Antibody recognition of a Persicobacter HPt domain

The target is an HPt domain-containing protein from Persicobacter, possibly a single domain of it. The site is almost entirely helical and mixes charged, polar and nonpolar side chains. The binder is an antibody Fv. All structures and binding outcomes here are computed predictions, not experimental measurements.

Target sequence: MSKLTDLTYLKSVCDGDSSFMTEMIETFLQGTPEIIDQLKVACKNQNWAEVGAVAHKVKPSITFMGIESMKDLILDIEHSGKDARNVEKLLGKIEEFENGCEMAYQELRETIAEINA

Starting antibody: VH: EVQLQESGPSLVKPSQTLSLTCSVTGDKHPFSLNSWIRKFPGNKLEYMGYIDFLGNTYYHPSLKSRISITRDTSKNQYYLQLNSVTTEDTATYYCARGLLTYWGQGTSVTVSS VL: DIVLTQSPATLSVTPGDSVSLSCRASQSIEHYLHWYQQKSHESPRLLIKYTSSLESGIPSRFSGSGSGTDFTLSINSVETEDFGMYFCQQSYNNPRTFGGGTKLEIK

A model of the two together, with the target as the first chain:
């Protein structure tokens, strides 16, 4: 049983509209890999401000998907970028965030399959 | 009933910017996606990109350097801007909402001198 | 990009015939395959979402099946209103892509 995502909030926002819930999940699945790639590119180019800005942009999606295990990590990535602090570890944190999201993707795809079964 | 209507010029000169508006009425789901799709002569469809409920955008890689999708949520309007157009951008342009559930009527745009 | 290949390009039938339209993906897209109909001078209309889920208001003579890379839209007893273009579309990965279409026309 999944423990990475808590969809209670998303369900309440969607107000029982399963088509809309599917749309929000699909948006996360499709968009988040692009955002993570932007984080990695910005980090490798030592563009710390961009790392912070991109991390800030993805945070609401983590909240909507209820991925509590990744919430502190994305906040840490955001502040590390904005403050240019602890940047030598930043790529590793981004990769840890990527791995956590990839596990969440599998769980969310199962949820979409269940909604549409 | 969700209804979408595209508006904008039907003729644009090469190198100019194409600007289109999608007006949405009857929307029950303020958190829905708005997408832009175009249909080329010969019936080829291309998904151009979207703007989500947070304002985050996705753009097709081939268009990324010259496309912009924006919105005005107070007017429930969504905008496509495509810079530096060529005759290869001649197409019918559609806006769509949700999982491409609701489509506008489409607007035909010709890029020609 | 995930390429969707639709076949046949044109299908000529008589009203009352039953037909199947094929969509093949260049890689697995699991069940993230959707079908649209576009009649002359109209916008595309969603028929089937997620391989087999019939959209509200679509006649039950339409059905979808498949998984992974091979998908089929079936029309049981074609009616005159069914002639037009049919497109498949995948939402598994960005960029979202469409198939090249199948034209269903009267024989």
């Amino acid at each position: 049983m999944s423990k990475l995502t808590d969809l209670t909030y998303l369900k309440s926002v969607c107000d029982g509209d399963s088509s809309f819930m599917t749309e929000m999940i699909e948006t996360f699945l499709q968009g988040t890999p692009e955002i993570i790639d932007q984080l990695k590119v910005a980090c490798k180019n030592q563009n710390w401000a961009e790392v912070g800005a991109v991390a800030h942009k993805v945070k609401p999606s983590i909240t909507f998907m209820g991925i509590e295990s990744m919430k502190d990590l994305i906040l840490d990535i955001e502040h590390s970028g904005k403050d240019a602090r602890n940047v030598e570890k930043l790529l590793g944190k981004i990769e840890e965030f990527e791995n956590g999201c990839e596990m969440a993707y599998q769980e969310l795809r199962e949820t979409i399959a269940e909604i549409n079964a | 009933e969700v209804q979408l209507q595209e508006s904008g010029p039907s003729l644009v000169k090469p190198s100019q910017t194409l600007s289109l508006t999608c007006s949405v009425t009857g929307d029950k789901h303020p958190f829905s996606l708005n997408s832009w799709i175009r249909k080329f002569p010969g019936n080829k469809l291309e998904y151009m990109g979207y703007i989500d409920f947070l304002g985050n955008t996705y753009y097709h890689p081939s268009l990324k350097s010259r496309i912009s999708i924006t919105r005005d949520t107070s007017k429930n309007q969504y905008y496509l801007q495509l810079n530096s157009v060529t005759t290869e951008d001649t197409a019918t342009y559609y806006c769509a909402r949700g999982l491409l559930t609701y489509w506008g009527q489409g607007t035909s745009v010709t890029v020609s001198s | 990009d995930i390429v969707l290949t639709q076949s046949p390009a044109t299908l000529s039938v008589t009203p009352g015939d039953s037909v199947s339209l094929s969509c093949r993906a260049s890689q697995s897209i699991e069940h993230y395959l959707h079908w649209y109909q576009q009649k002359s001078h109209e916008s595309p209309r969603l028929l089937i979402k997620y391989t087999s889920s019939l959209e509200s208001g679509i006649p039950s003579r339409f059905s979808g099946s498949g998984s992974g890379t091979d998908f089929t839209l079936s029309i049981n007893s074609v009616e005159t209103e069914d002639f037009g273009m049919y497109f498949c579309q995948q939402s598994y990965n960005n960029p979202r892509t469409f198939g090249g279409g199948t034209k269903l026309e009267i024989k």

Numbering is sequential along each chain. Antibody residues are marked heavy or light, and unmarked residues belong to the target. Each mutant is made from, and compared with, the best design so far, called the template.

1. The verdict on light Tyr32 to Leu, in CDR-L1, is essentially unchanged predicted binding. Neither the starting antibody nor the mutant settles into a reliable pose, so the comparison says little about this position. Light Tyr32 stays.

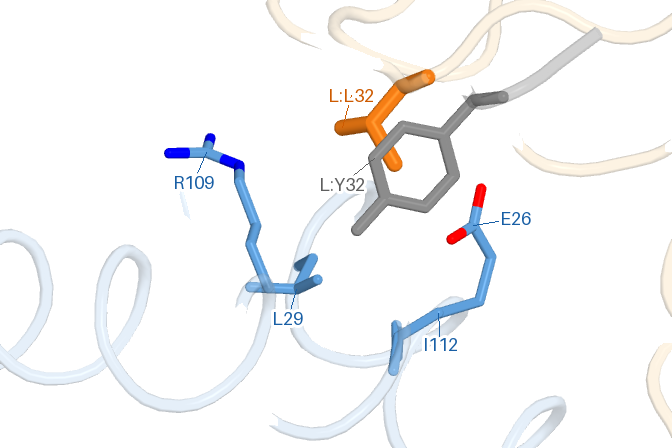
Light Tyr32 to Leu, with the old side chain in gray, the new one in orange, and the target's Glu26, Leu29, Arg109 and Ile112 in blue. Dashes in these pictures mark polar contacts in a single prediction; only those that persist from model to model count as bonds in the text.

2. Light Asn94 to Leu, in CDR-L3, renders the antibody far more potent in predicted binding. A credible pose emerges, with the leucine resting against Gln30. A nonpolar side chain may cover the glutamine's methylene groups better than an amide does, although the uncertain earlier pose prevents a direct comparison. This mutant becomes the template.

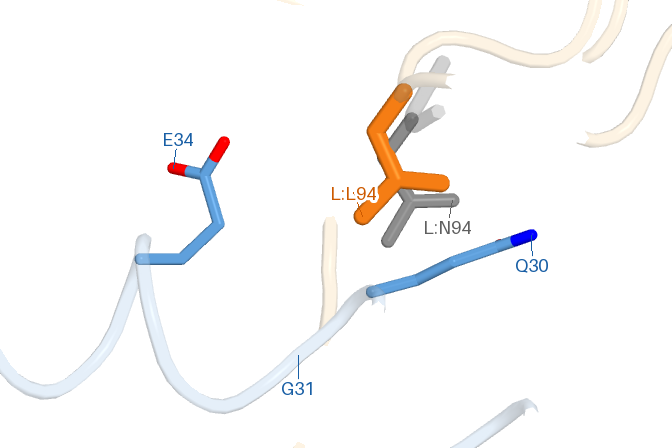
Light Asn94 to Leu beside the target's Gln30, Gly31 and Glu34.

3. Taken on its own, light Tyr32 to Phe appears to favor binding in the prediction. The tyrosine only grazes Glu26, Leu29, Arg109 and Ile112, whereas phenylalanine sits firmly against Glu26, Arg109 and Ile112. Light His31 also gains contact with Ala113. Without a hydroxyl to accommodate, the ring probably fits closer to the nonpolar parts of these side chains. The mutation is carried forward.

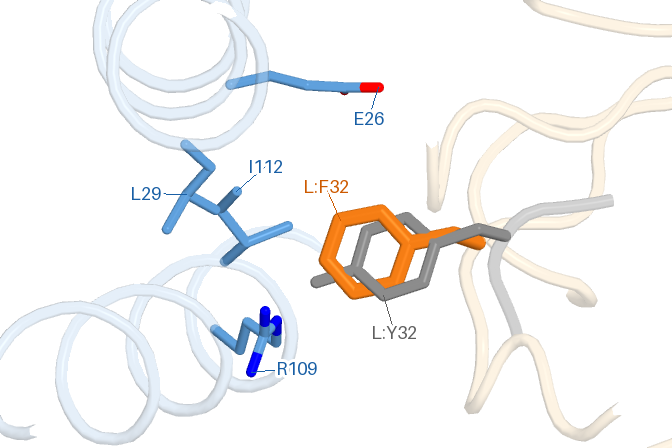
Light Tyr32 to Phe beside the target's Glu26, Leu29, Arg109 and Ile112.

4. For heavy Tyr58 to Phe, in CDR-H2, the verdict is little change in predicted binding. Either ring merely brushes Glu34, suggesting that the hydroxyl contributes little. The template is unchanged.

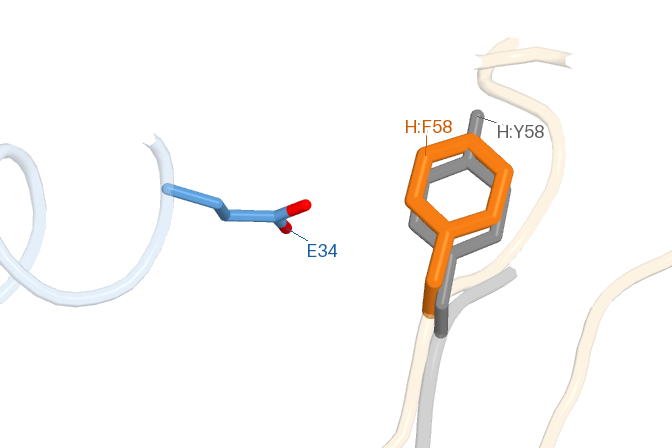
Heavy Tyr58 to Phe beside the target's Glu34.

5. Light Lys49 to His, in the framework, leaves the antibody neither more nor less potent in modelled binding. Lysine skims Ser19 and Asn116, and histidine only Asn116. Light Ser53 gains a hydrogen bond to the Asn116 backbone, without evident benefit. The position seems peripheral, and the lysine stays.

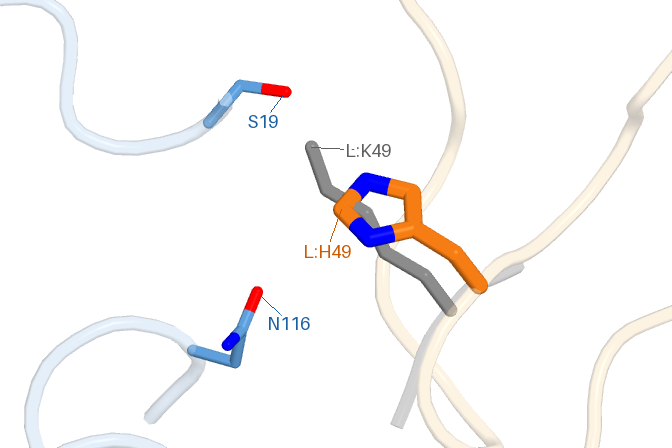
Light Lys49 to His beside the target's Ser19 and Asn116.

6. By itself, heavy Asn56 to Phe, in CDR-H2, is predicted to favor binding. Asparagine scarcely reaches Lys57, but phenylalanine lies against Ile35, Lys57 and Val58, and the heavy Gly55 backbone gains a hydrogen bond to Lys57. The ring plausibly buries a hydrophobic patch formed by the branched residues and the lysine's aliphatic stem. This mutant is the new template.

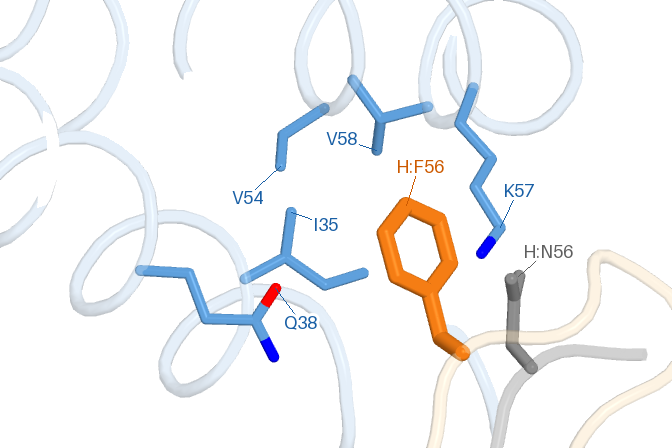
Heavy Asn56 to Phe beside the target's Ile35, Gln38, Val54, Lys57 and Val58.

7. The verdict on light Tyr92 to Phe, in CDR-L3, is about the same predicted binding. Firm contact with Arg109 gives way to glancing contact with Arg109 and Gln30. Light Glu30 gains a salt bridge to Arg109, while light Arg96 loses its hydrogen bond to Gln30. These changes may offset one another, and the tyrosine is kept.

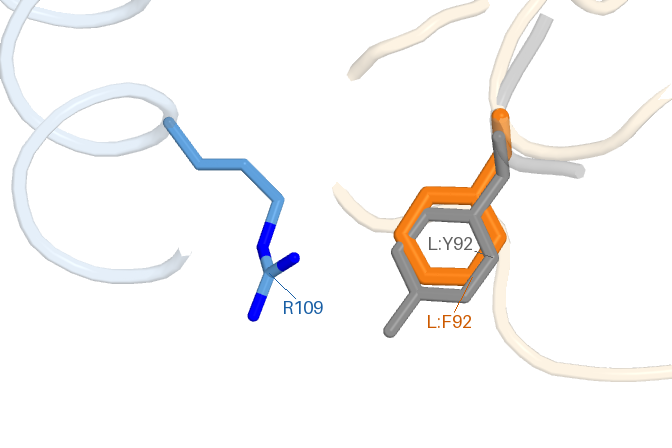
Light Tyr92 to Phe beside the target's Arg109.

8. Heavy Tyr58 to Phe, repeated on the current template, renders the antibody no more or less potent in predicted binding. Both rings now lie fully against Glu34, and in the mutant light Tyr50 gains packing with Glu26. The hydroxyl again seems dispensable, but its removal brings no advantage and is not adopted.

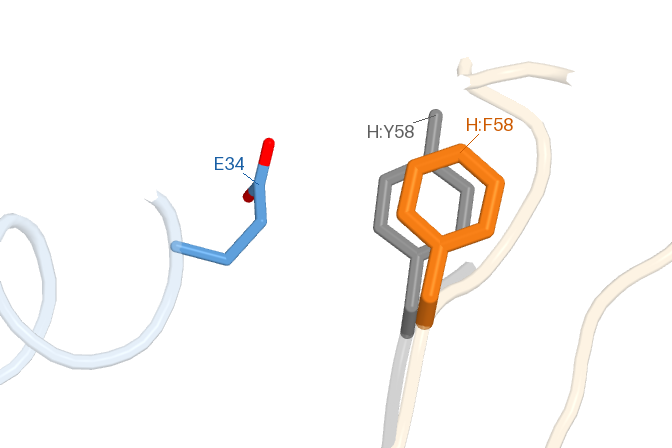
Heavy Tyr58 to Phe on the current template, beside the target's Glu34.

9. Taken alone, heavy Asp52 to Ile, in CDR-H2, appears to disfavor modelled binding strongly. Both residues make only marginal contact with Thr27. Light Tyr50 gains packing with Glu26, and heavy Gly55 loses its hydrogen bond to Lys57. These changes hardly explain so large a loss; perhaps the aspartate supports the loop's shape in a way that bulky, nonpolar isoleucine cannot. The aspartate stays.

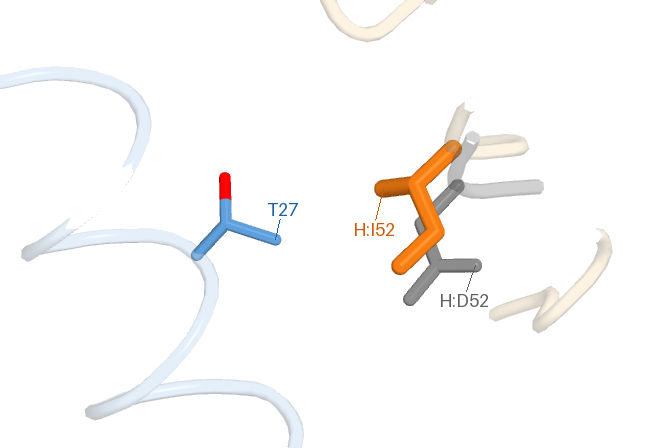
Heavy Asp52 to Ile beside the target's Thr27.

10. The verdict on heavy Phe56 to Tyr is reduced predicted binding. Tyrosine keeps the contact with Lys57 but gives up Ile35 and Val58, and the hydrogen bond from heavy Gly55 to Lys57 disappears. The hydroxyl probably keeps the ring from settling into the hydrophobic patch. Phenylalanine is retained.

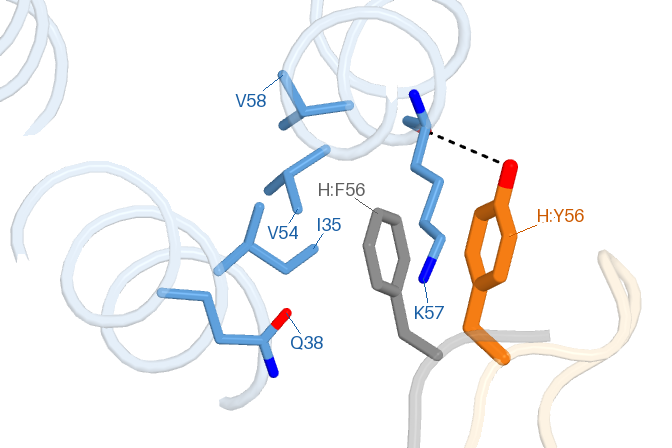
Heavy Phe56 to Tyr beside the target's Ile35, Gln38, Val54, Lys57 and Val58.

11. Heavy Leu54 to Val, in CDR-H2, leaves predicted binding about as strong as before. Leucine rests on Pro60, while the shorter valine only grazes Pro60 and Lys57. Neighbors seem to compensate: heavy Phe53 trades Met24 for Pro60, and heavy Phe31 reaches Phe64. Light His31 loses Ala113, and the heavy Gly55 bond to Lys57 is again absent, so that bond is apparently not essential. The template keeps leucine.

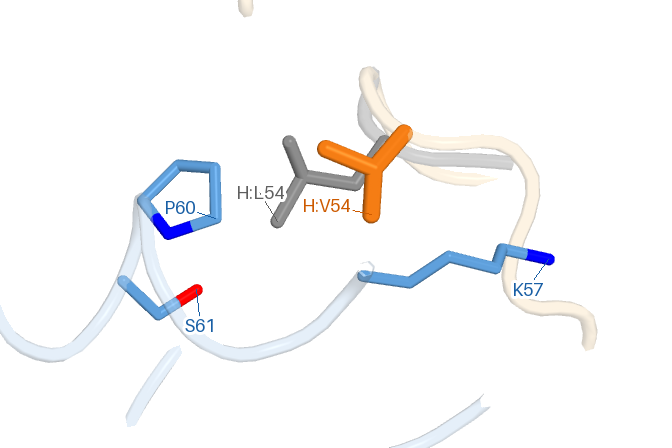
Heavy Leu54 to Val beside the target's Lys57, Pro60 and Ser61.

12. On its own, heavy Leu99 to Tyr, in CDR-H3, is predicted to disfavor binding. Leucine fits against Thr22, Glu23 and Glu26, whereas tyrosine shifts along the helix to Glu26, Thr27 and Gln30. Light Tyr50 gains packing with Glu26, but light Arg96 loses its hydrogen bond to Gln30. The larger ring may crowd this polar cluster, and it is not kept.

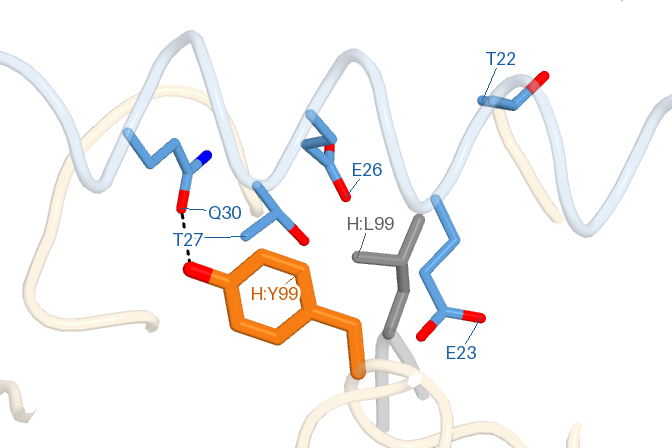
Heavy Leu99 to Tyr beside the target's Thr22, Glu23, Glu26, Thr27 and Gln30.

13. For heavy Tyr58 to Arg, the verdict is weaker predicted binding. Arginine replaces the ring's packing against Glu34 with a salt bridge, and it both contacts Gly31 and hydrogen bonds to its backbone. Heavy Asp52 moves against Thr27, while heavy Leu99 loses Glu26. The new bonds may not repay the cost of desolvating and ordering a flexible charged side chain. The tyrosine stays.

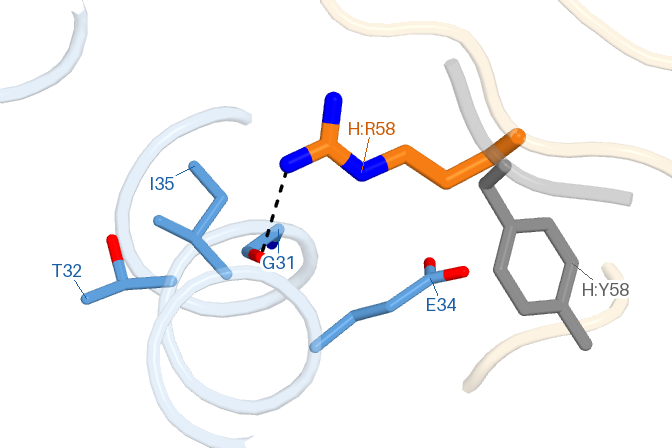
Heavy Tyr58 to Arg beside the target's Gly31, Thr32, Glu34 and Ile35.

14. Light Phe32 to Glu renders the antibody less potent in predicted binding. Packing against Arg109 and Ile112 is lost, and the new carboxylate sits close to the like charge of Glu26. Repulsion probably explains why Glu26 also loses its hydrogen bond with light Ser91 and its salt bridge with light Arg96. Light His31 leaves Ala113 as well. The mutation is discarded.

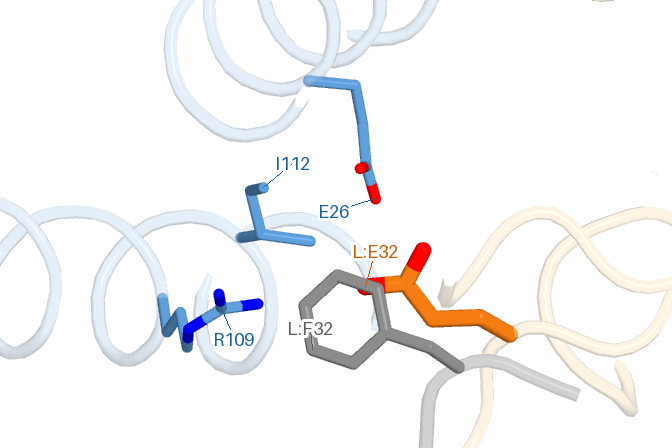
Light Phe32 to Glu beside the target's Glu26, Arg109 and Ile112.

15. Taken on its own, heavy Phe31 to Leu, in CDR-H1, appears neutral for predicted binding. Leucine preserves the contact with Phe20 and adds Met24, while light Tyr50 gains packing with Glu26. This nonpolar surface seems to accept either an aromatic or an aliphatic partner. The template is unchanged.

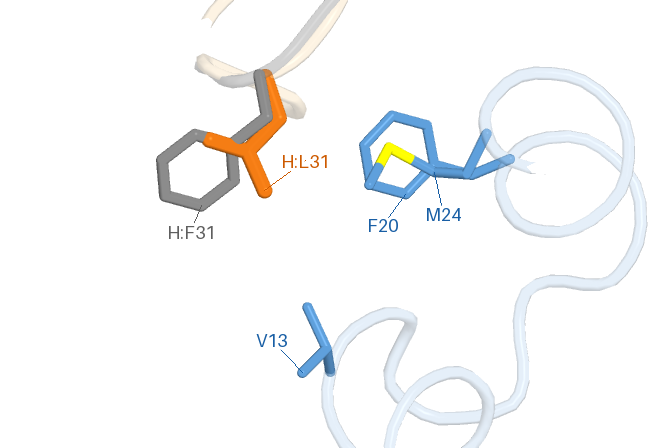
Heavy Phe31 to Leu beside the target's Val13, Phe20 and Met24.

16. The verdict on light Phe32 to Tyr, a return to the starting residue, is reduced predicted binding. The ring holds Ile112 but loses its packing with Arg109. Gln30 gains a hydrogen bond with the light Tyr92 backbone and loses the one with light Arg96. As in mutant 3, the hydroxyl seems to impair the fit, and phenylalanine remains.

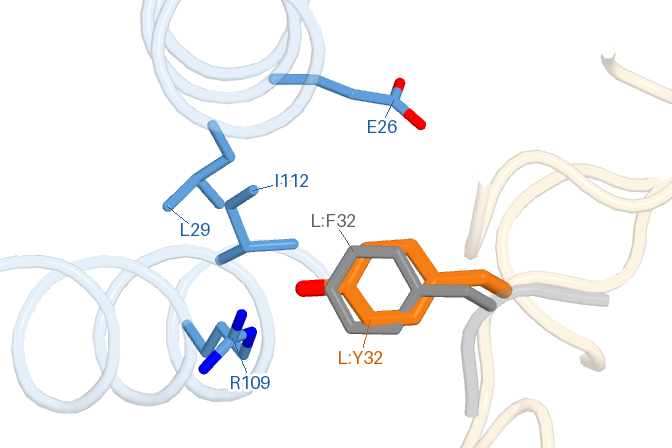
Light Phe32 to Tyr beside the target's Glu26, Leu29, Arg109 and Ile112.

17. Heavy Gly98 to Ser, in CDR-H3, makes the antibody neither more nor less potent in computed binding. Serine turns a faint contact with Glu23 into a hydrogen bond, which may simply replace one that the carboxylate would make with water. The glycine stays.

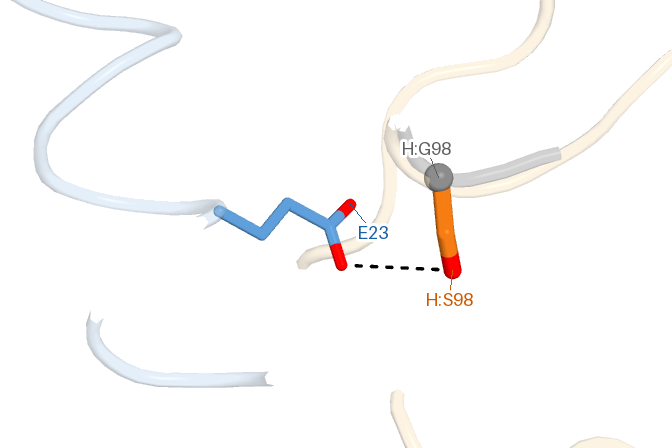
Heavy Gly98 to Ser beside the target's Glu23.

The best design is mutant 6, which combines light Asn94 to Leu, light Tyr32 to Phe and heavy Asn56 to Phe. Its interface is modelled with confidence, and its predicted binding is far better than that of the starting antibody.

Final antibody: VH: EVQLQESGPSLVKPSQTLSLTCSVTGDKHPFSLNSWIRKFPGNKLEYMGYIDFLGFTYYHPSLKSRISITRDTSKNQYYLQLNSVTTEDTATYYCARGLLTYWGQGTSVTVSS VL: DIVLTQSPATLSVTPGDSVSLSCRASQSIEHFLHWYQQKSHESPRLLIKYTSSLESGIPSRFSGSGSGTDFTLSINSVETEDFGMYFCQQSYNLPRTFGGGTKLEIK

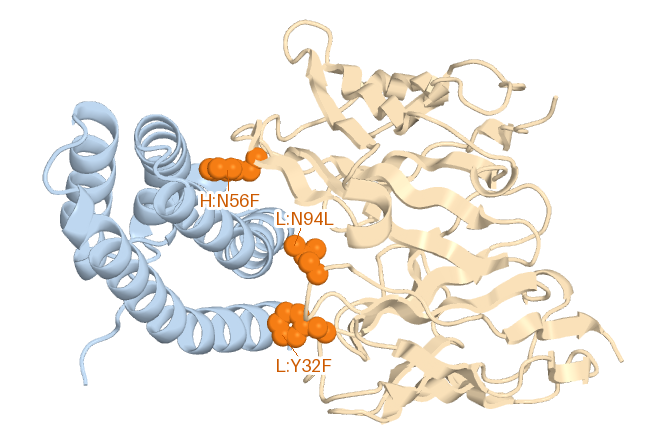
The final complex, with the target in pale blue, the antibody in pale orange, and side chains that differ from the start as orange spheres.

Against this target, the predictions favor well-fitted nonpolar side chains: leucine at light 94 against Gln30, phenylalanine at light 32 against Arg109 and Ile112, and phenylalanine at heavy 56 against Ile35, Lys57 and Val58. They also favor keeping aspartate at heavy 52, leucine at heavy 99 and an aromatic ring at heavy 58. Heavy 31 and 54 tolerate the smaller hydrophobic residues tried.

The modelled interface has a polar center, where light Tyr50, Ser91 and Arg96 engage Glu26, and the latter two also bond to Gln30. Heavy Ser32 and the heavy Leu33 backbone hold Glu23, while heavy His29 and Phe53 extend the interface to Asp17, Phe20, Met24 and Phe64, although these antibody positions are untested by mutation.

The predictions disfavor a hydroxyl on the ring at light 32 or heavy 56, a negative charge beside Glu26, tyrosine at heavy 99, arginine at heavy 58 and, most strongly, isoleucine at heavy 52. An added hydrogen bond or salt bridge does not by itself ensure better predicted binding here; the gains come from replacing polar groups with nonpolar surface that fits.